The target is a phage tail protein: MAKTCTTSEGDLLDTLCQHYYGHLTGTVEAVLDANQGLANEAQPFRAGVRILLPELPMTASETLQLWD

The starting binder is a nanobody, numbered sequentially along its chain: EVQLVESGGGLVQAGGSLRLSCAASGFTVSDYLTYWYRQAPGKQRVVVASINIFSNTAYSNSVKGRFTISRDNAKNTVYLQMNSLKPEDTAVYYCARSDLDSGGGGLHWGQGTQVTVSS

Folding the sequences together gives this model.
């Protein structure tokens, strides 16, 4: 089931995808595909842009990246 | 105010199970990506599991198959079911919510709950 978000001033699409999906594999592309015209919106976004967040196919459990 | 409060930690023997809870307030837990992290003595804090806004889960290799993250939206709570516990799982466990306010790189942390696995 798709969800929506509304941007804050300064949001970037890849940061939003990381925030909501937890990864960037195919997520930015899927969001662009679900939101006609979004690729033409300037980034960083102004506040108030509505973005549809499509549900992506479930992947097997992903390995989380460790950091130092 | 955003708050995350972990509970359910304790002392357990190897092979045992514990269920940790992360009670959220000040936000709706299903609207955010939630992580469980742990920090072993003398080590850095590392992620062990996550659940995203669509309930897709991910796990570190060290816990995959033994730990299960889940969410109860009615109670605004995230859980970590930990089975087949090993002494290596001894750590303070933290839940954390992703945070857009710092450009997507920050997290809101709970205070942590101690898990000790004796052999």
């Amino acid at each position: 089931m798709a969800k929506t978000c509304t941007t804050s001033e300064g949001d970037l699409l890849d940061t939003l995808c990381q925030h909501y999906y937890g990864h960037l594999t195919g997520t930015v592309e899927a969001v662009l595909d679900a939101n006609q015209g979004l690729a033409n919106e300037a980034q960083p976004f102004r506040a108030g842009v509505r973005i549809l967040l499509p549900e992506l196919p479930m992947t097997a459990s992903e390995t989380l990246q460790l950091w130092d | 105010e955003v708050q995350l409060v972990e509970s359910g930690g304790g002392l357990v023997q190897a092979g045992g199970s514990l269920r940790l809870s992360c009670a959220a307030s000040g936000f709706t837990v299903s609207d955010y990506l939630t992580y469980w992290y742990r920090q072993a003595p003398g080590k850095q804090r590392v992620v062990v599991a996550s659940i995203n806004i669509f309930s897709n889960t991910a796990y570190s290799n060290s816990v995959k198959g033994r730990f299960t993250i889940s969410r109860d939206n009615a109670k605004n709570t995230v859980y970590l079911q930990m089975n087949s516990l090993k002494p290596e799982d001894t750590a303070v466990y933290y839940c954390a919510r992703s945070d857009l306010d710092s450009g997507g790189g920050g997290l809101h942390w709970g205070q942590g709950t101690q898990v000790t696995v004796s052999s």

All structures and binding changes described here are computational predictions rather than observations.

Problem 1. The starting nanobody is the first template. Its CDR2 residue Ile53 contacts target Lys3 and Tyr20, while its Phe54 lies against target Ala2, Lys3, Tyr21, Leu53, Pro54 and Glu55. What do I53W and F54R do together?

Solution. They are expected to reduce affinity sharply and are dropped. No reliable binding arrangement emerges, perhaps because arginine suits this largely nonpolar patch poorly or tryptophan crowds it.

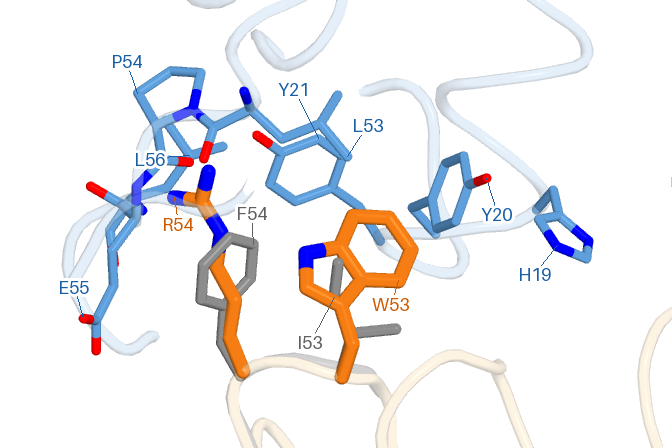
I53W and F54R overlaid on the template's pose near target Tyr20, Tyr21 and Leu53, with old side chains gray, new ones orange and target residues blue. Here and below, any dashes link polar atoms that lie close in one sampled model; the text goes by what most predictions agree on, which may be fewer bonds.

Problem 2. Binder Asn52 rests on target Tyr21 and hydrogen-bonds to its backbone, while binder Ile53 meets target Lys3 and Tyr20. How does N52F with I53D fare?

Solution. A large reduction in affinity is expected, so the template stays. The binder's placement becomes uncertain. Phenylalanine cannot make asparagine's side-chain hydrogen bond, and aspartate puts charge at a hydrophobic contact; either could be responsible.

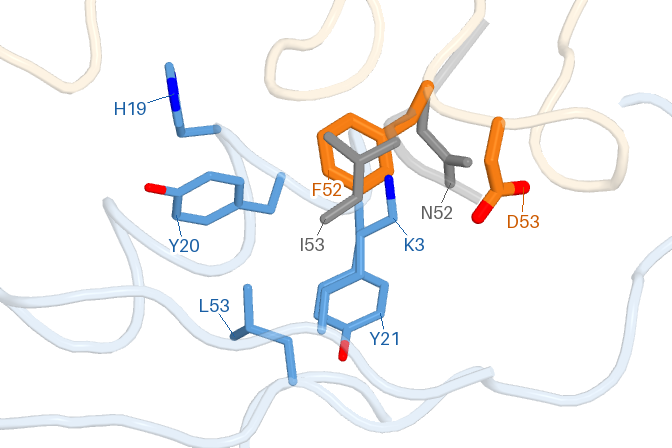
N52F and I53D overlaid on the template's pose near target Lys3, Tyr20 and Tyr21.

Problem 3. In CDR1, Tyr32 leans on target His19. What if Y32F accompanies F54R, which replaces the binder's ring beside target Tyr21 and Leu53?

Solution. The pair is expected to reduce affinity greatly and is discarded. Again no dependable complex forms. Sharing F54R with the first step casts suspicion on arginine, although neither step isolates it.

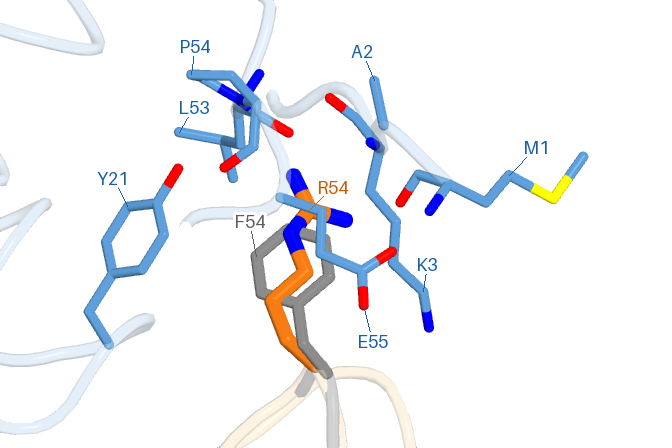
F54R overlaid on the template's pose near target Lys3, Tyr21 and Leu53.

Problem 4. Ser98 in CDR3 touches and hydrogen-bonds to target His19. What follows from S98E?

Solution. Expected affinity is about the same, and serine stays. Glutamate keeps both interactions, but the binder shifts. Its Asp31 gains a salt bridge to target Lys3 and its CDR2 gains contacts with target Leu66, while binder residues 32, 33 and 53 lose interactions. These changes plausibly cancel.

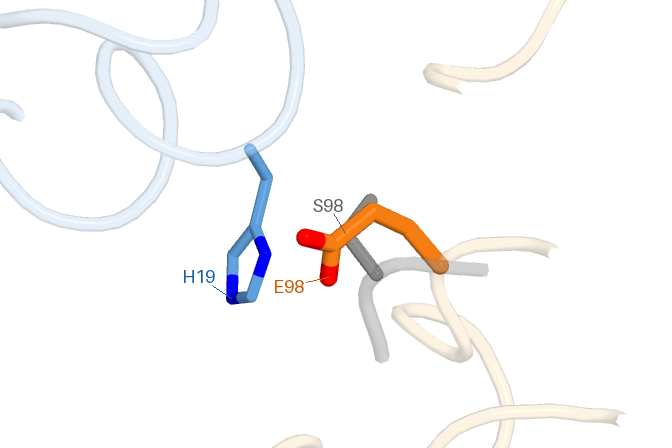
S98E beside target His19.

Problem 5. Binder Tyr32 and Leu33 both contact target His19, and Leu33 also reaches target Gly22. What is the effect of Y32W with L33Y?

Solution. Affinity is expected to fall steeply, and neither mutation is kept. The model cannot settle on a placement, possibly because CDR1 lacks room for both larger side chains.

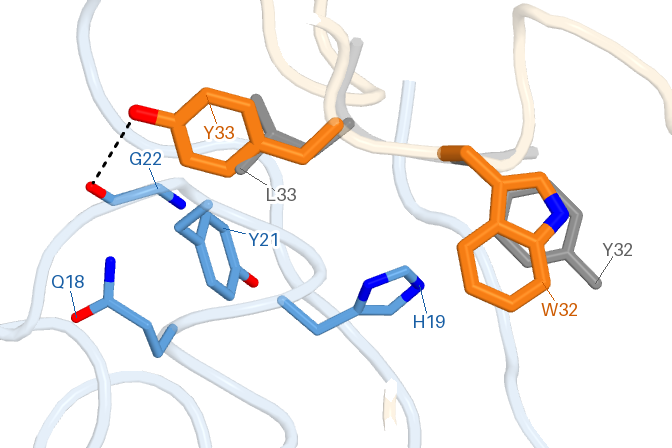
Y32W and L33Y near target Gln18, His19 and Gly22.

Problem 6. Ser50 in CDR2 only grazes target Leu64. What does S50F do?

Solution. This mutation is expected to enhance affinity and joins the template. The new ring lies against target Gly22, Leu64 and Leu66, probably covering hydrophobic surface that the small, polar serine leaves open.

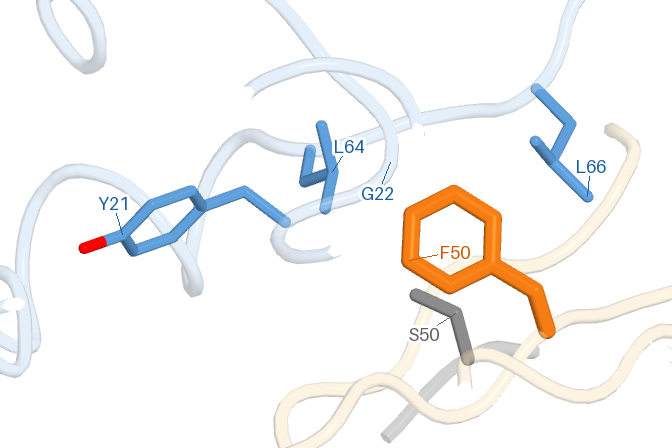
S50F among target Tyr21, Gly22, Leu64 and Leu66.

Problem 7. Asn56 in CDR2 sits against target Ser61. How does the longer amide of N56Q fare?

Solution. Little change in affinity is expected, so asparagine remains. Glutamine hydrogen-bonds to the backbone of target Leu56 and contacts target Met58, while binder Phe54 loses target Met1. This looks like an even exchange.

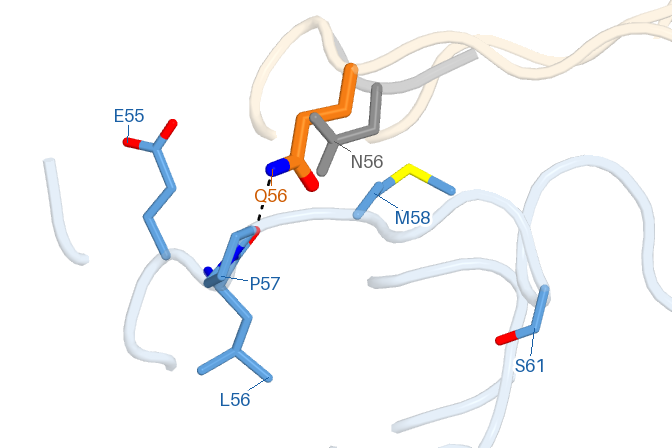
N56Q near target Leu56, Met58 and Ser61.

Problem 8. Binder Tyr32 touches target His19, and binder Ile53 touches target Lys3 and Tyr20. What happens with Y32W and I53F?

Solution. Together they are expected to reduce affinity and are set aside. Both positions keep their partners, and Phe53 adds contact with target Leu53 and backbone hydrogen bonds. However, binder Phe50 loses target Leu64, and binder Phe54 loses target Met1. The extra bulk may disturb neighbouring packing.

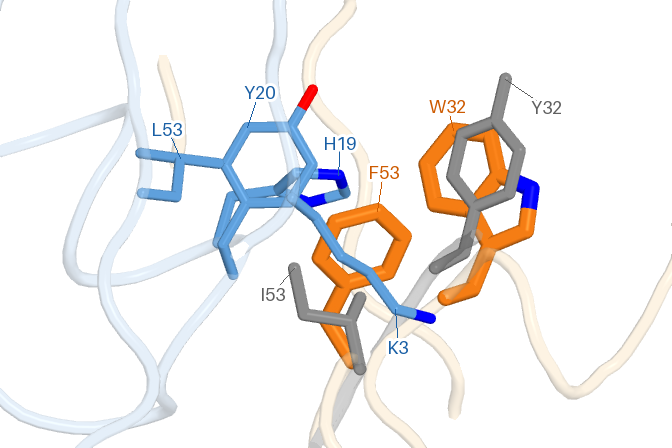
Y32W and I53F near target Lys3, His19, Tyr20 and Leu53.

Problem 9. In CDR1, Leu33 now brushes the target from Gln18 to Gly22, and Thr34 has no lasting target contact. What comes of L33N with T34V?

Solution. Expected affinity is much reduced, and the template stands. No trustworthy arrangement is found. The sparse original contacts do not explain this, though the loop's shape might depend on these residues.

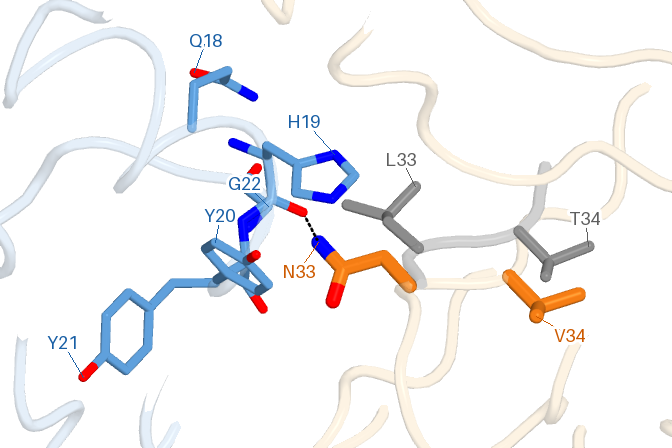
L33N and T34V beside target Gln18 through Gly22.

Problem 10. Binder Phe54 is surrounded by target Met1, Ala2, Lys3, Tyr21, Leu53, Pro54 and Glu55. What does F54D do alone?

Solution. It is expected to reduce affinity severely and is rejected. The binder no longer docks convincingly. Despite the nearby lysine, the patch apparently needs a broad nonpolar face, which aspartate lacks.

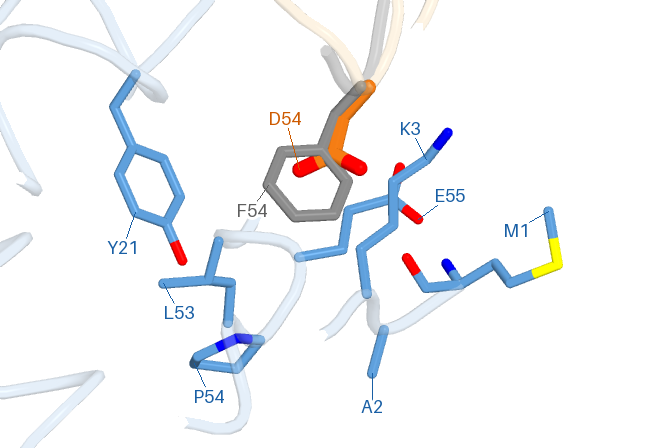
F54D overlaid on the template's pose near target Lys3, Tyr21 and Leu53.

Problem 11. Glutamate reaches farther than aspartate. How does F54E fare in place of the same ring, against target Lys3, Tyr21 and Leu53?

Solution. Here too a large drop in affinity is expected, and phenylalanine stays. Placement remains unresolved, suggesting that extra reach cannot offset burying a charge and losing the ring.

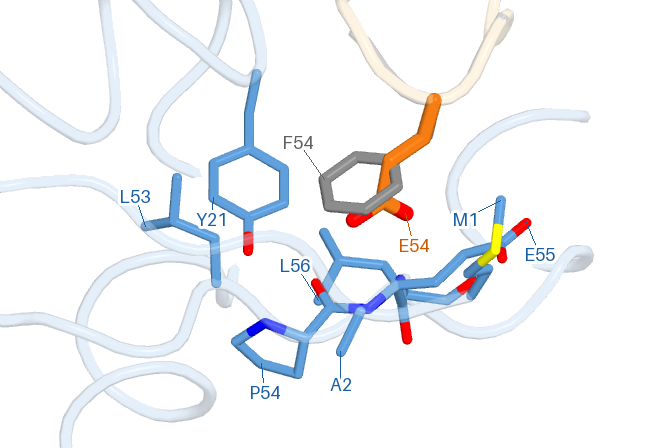
F54E overlaid on the template's pose near target Tyr21, Leu53 and Glu55.

Problem 12. Tyr59 in CDR2 lightly touches target Leu66. What if Y59V accompanies F54E, which removes the ring beside target Tyr21?

Solution. The combination is expected to reduce affinity greatly and is dropped. It gives no reliable complex. F54E alone does as much, so the effect of Y59V is unknown.

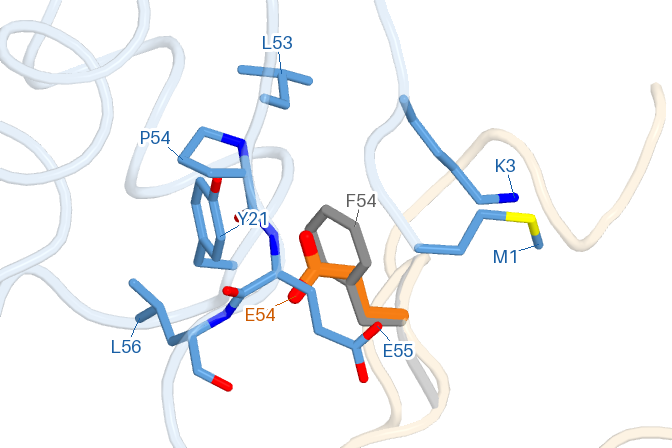
F54E overlaid on the template's pose near target Lys3, Tyr21 and Pro54.

Problem 13. Binder Tyr32 contacts target His19, and binder Asn52 hydrogen-bonds to the backbone of target Tyr21. What do Y32Q and N52W bring?

Solution. Much lower affinity is expected, so neither is retained. The binding geometry is uncertain. As in the second step, a ring replaces Asn52, hinting that its size or hydrogen bond matters, but both steps include another mutation.

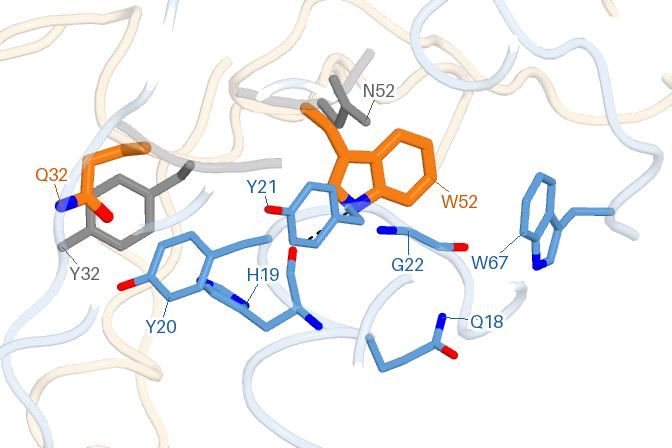
Y32Q and N52W near target His19, Tyr21 and Trp67.

Problem 14. In CDR3, neither Ser102 nor Gly105 consistently touches the target. What results from S102G with G105L?

Solution. The pair is expected to enhance affinity greatly, and both enter the template. Leu105 settles against Thr15, Gln18 and His19 on a target helix, while Gly102 makes no lasting contact. Binder Phe54 and Ser98 lose packing against target Met1 and His19, respectively. Leucine's new packing is a plausible cause, but glycine may help the loop bend, and this step cannot separate them.

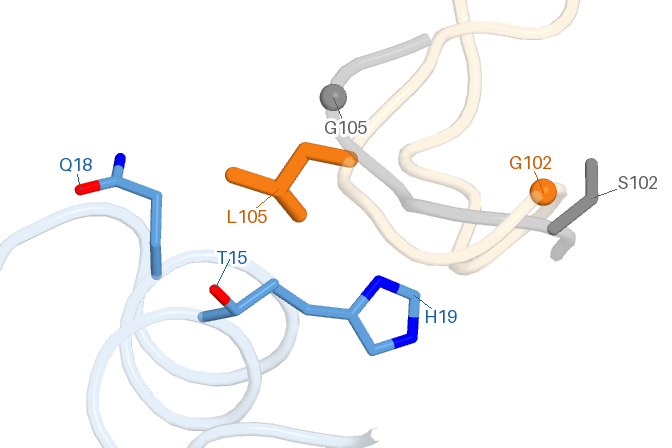
S102G and G105L with target Thr15, Gln18 and His19.

Problem 15. Tyr35 in CDR1 just skims target Gln18. What does Y35L do?

Solution. Enhanced affinity is expected, and the template takes the mutation. Leu35 contacts target Trp67, as does binder Leu33, and binder Tyr37 hydrogen-bonds to that tryptophan's backbone. Binder Val47 gains target Leu64, while binder Val47, Phe50 and Ala58 release target Leu66. The smaller side chain probably makes room for the tryptophan in a hydrophobic cradle.

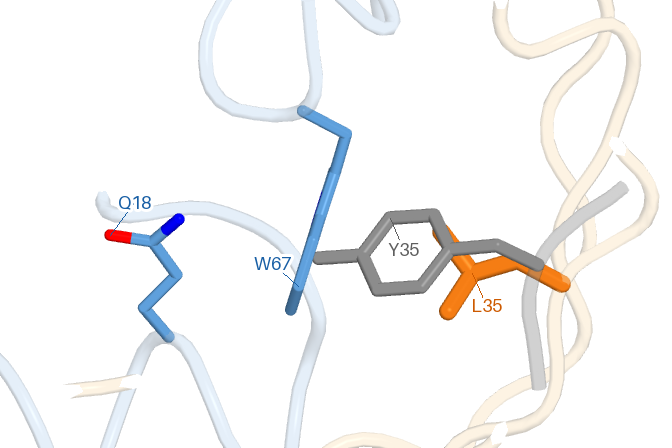
Y35L with target Gln18 and Trp67.

Problem 16. Binder Phe50 now contacts target Gly22, Met58, Leu64 and Trp67, while binder Phe54 covers the patch around target Tyr21 and Leu53. How do F50H and F54H fare together?

Solution. They are expected to reduce affinity drastically, so both phenylalanines stay. No convincing placement emerges. Histidine is aromatic but smaller and more polar, which probably suits at least one site poorly.

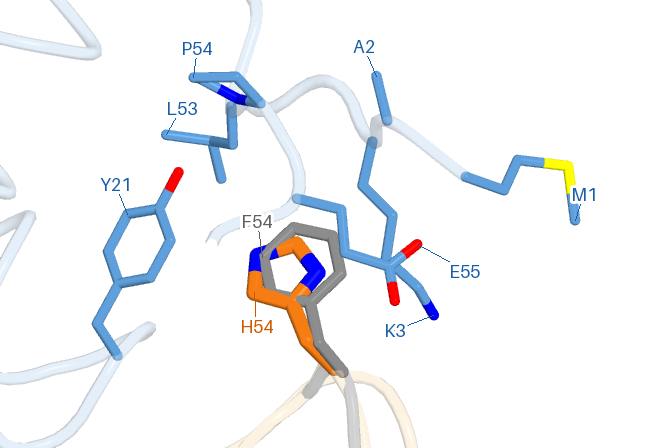
F54H overlaid on the template's pose near target Tyr21, Leu53 and Pro54.

Problem 17. Asp99 in CDR3 makes glancing contact with target His19. What follows from reversing its charge with D99K?

Solution. Affinity is expected to stay roughly level, and the template is unchanged. Lysine is equally peripheral, while the backbone of binder Gly103 switches its hydrogen bond from target Gly10 to Thr15. Charge here seems to matter little.

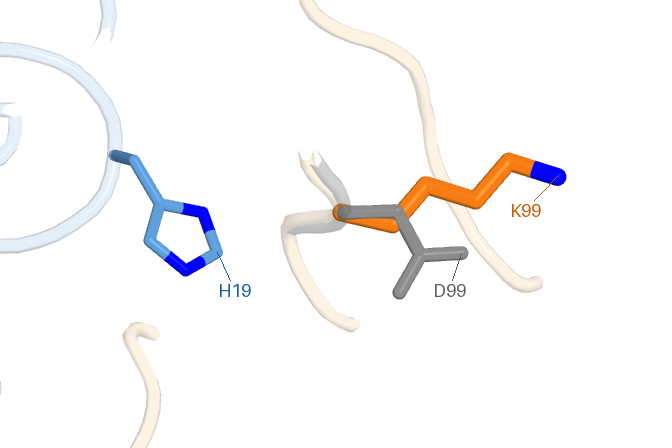
D99K beside target His19.

The best design carries Y35L, S50F, S102G and G105L, which together are expected to enhance affinity greatly over the start: EVQLVESGGGLVQAGGSLRLSCAASGFTVSDYLTLWYRQAPGKQRVVVAFINIFSNTAYSNSVKGRFTISRDNAKNTVYLQMNSLKPEDTAVYYCARSDLDGGGLGLHWGQGTQVTVSS

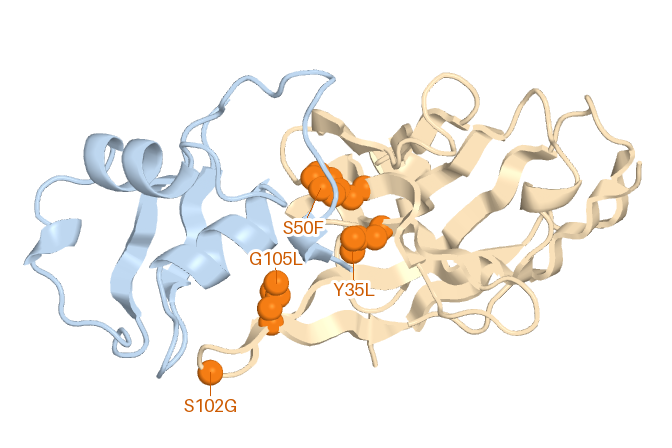
The final complex, with the target pale blue, the binder pale orange and side chains that differ from the start as orange spheres.

The predictions favor a binder that covers this target with well-fitted hydrophobic side chains. In CDR2, that means Phe54 on the patch around target Tyr21, Leu53 and Pro54, Ile53 against target Lys3 and Tyr20, and Phe50 against target Met58, Leu64 and Trp67. Leucine is preferred to tyrosine at binder position 35, where it joins Leu33, Val47, Leu105 and Leu107 around the target's Trp67. In CDR3, Leu100 and Leu105 cover the target helix bearing Thr15 and His19, with Gly102 in the loop between them. Binder Asn52, Ser98 and Tyr37 add hydrogen bonds to target Tyr21, His19 and Trp67, respectively.

The predictions argue most clearly against acidic residues at binder position 54. Paired mutations also warn, less specifically, against arginine there, histidines at 50 and 54, rings at 52, bulk or charge at 53, and remodelling of positions 32 to 34. The polar substitutions tried at 56, 98 and 99 offer no expected gain in affinity.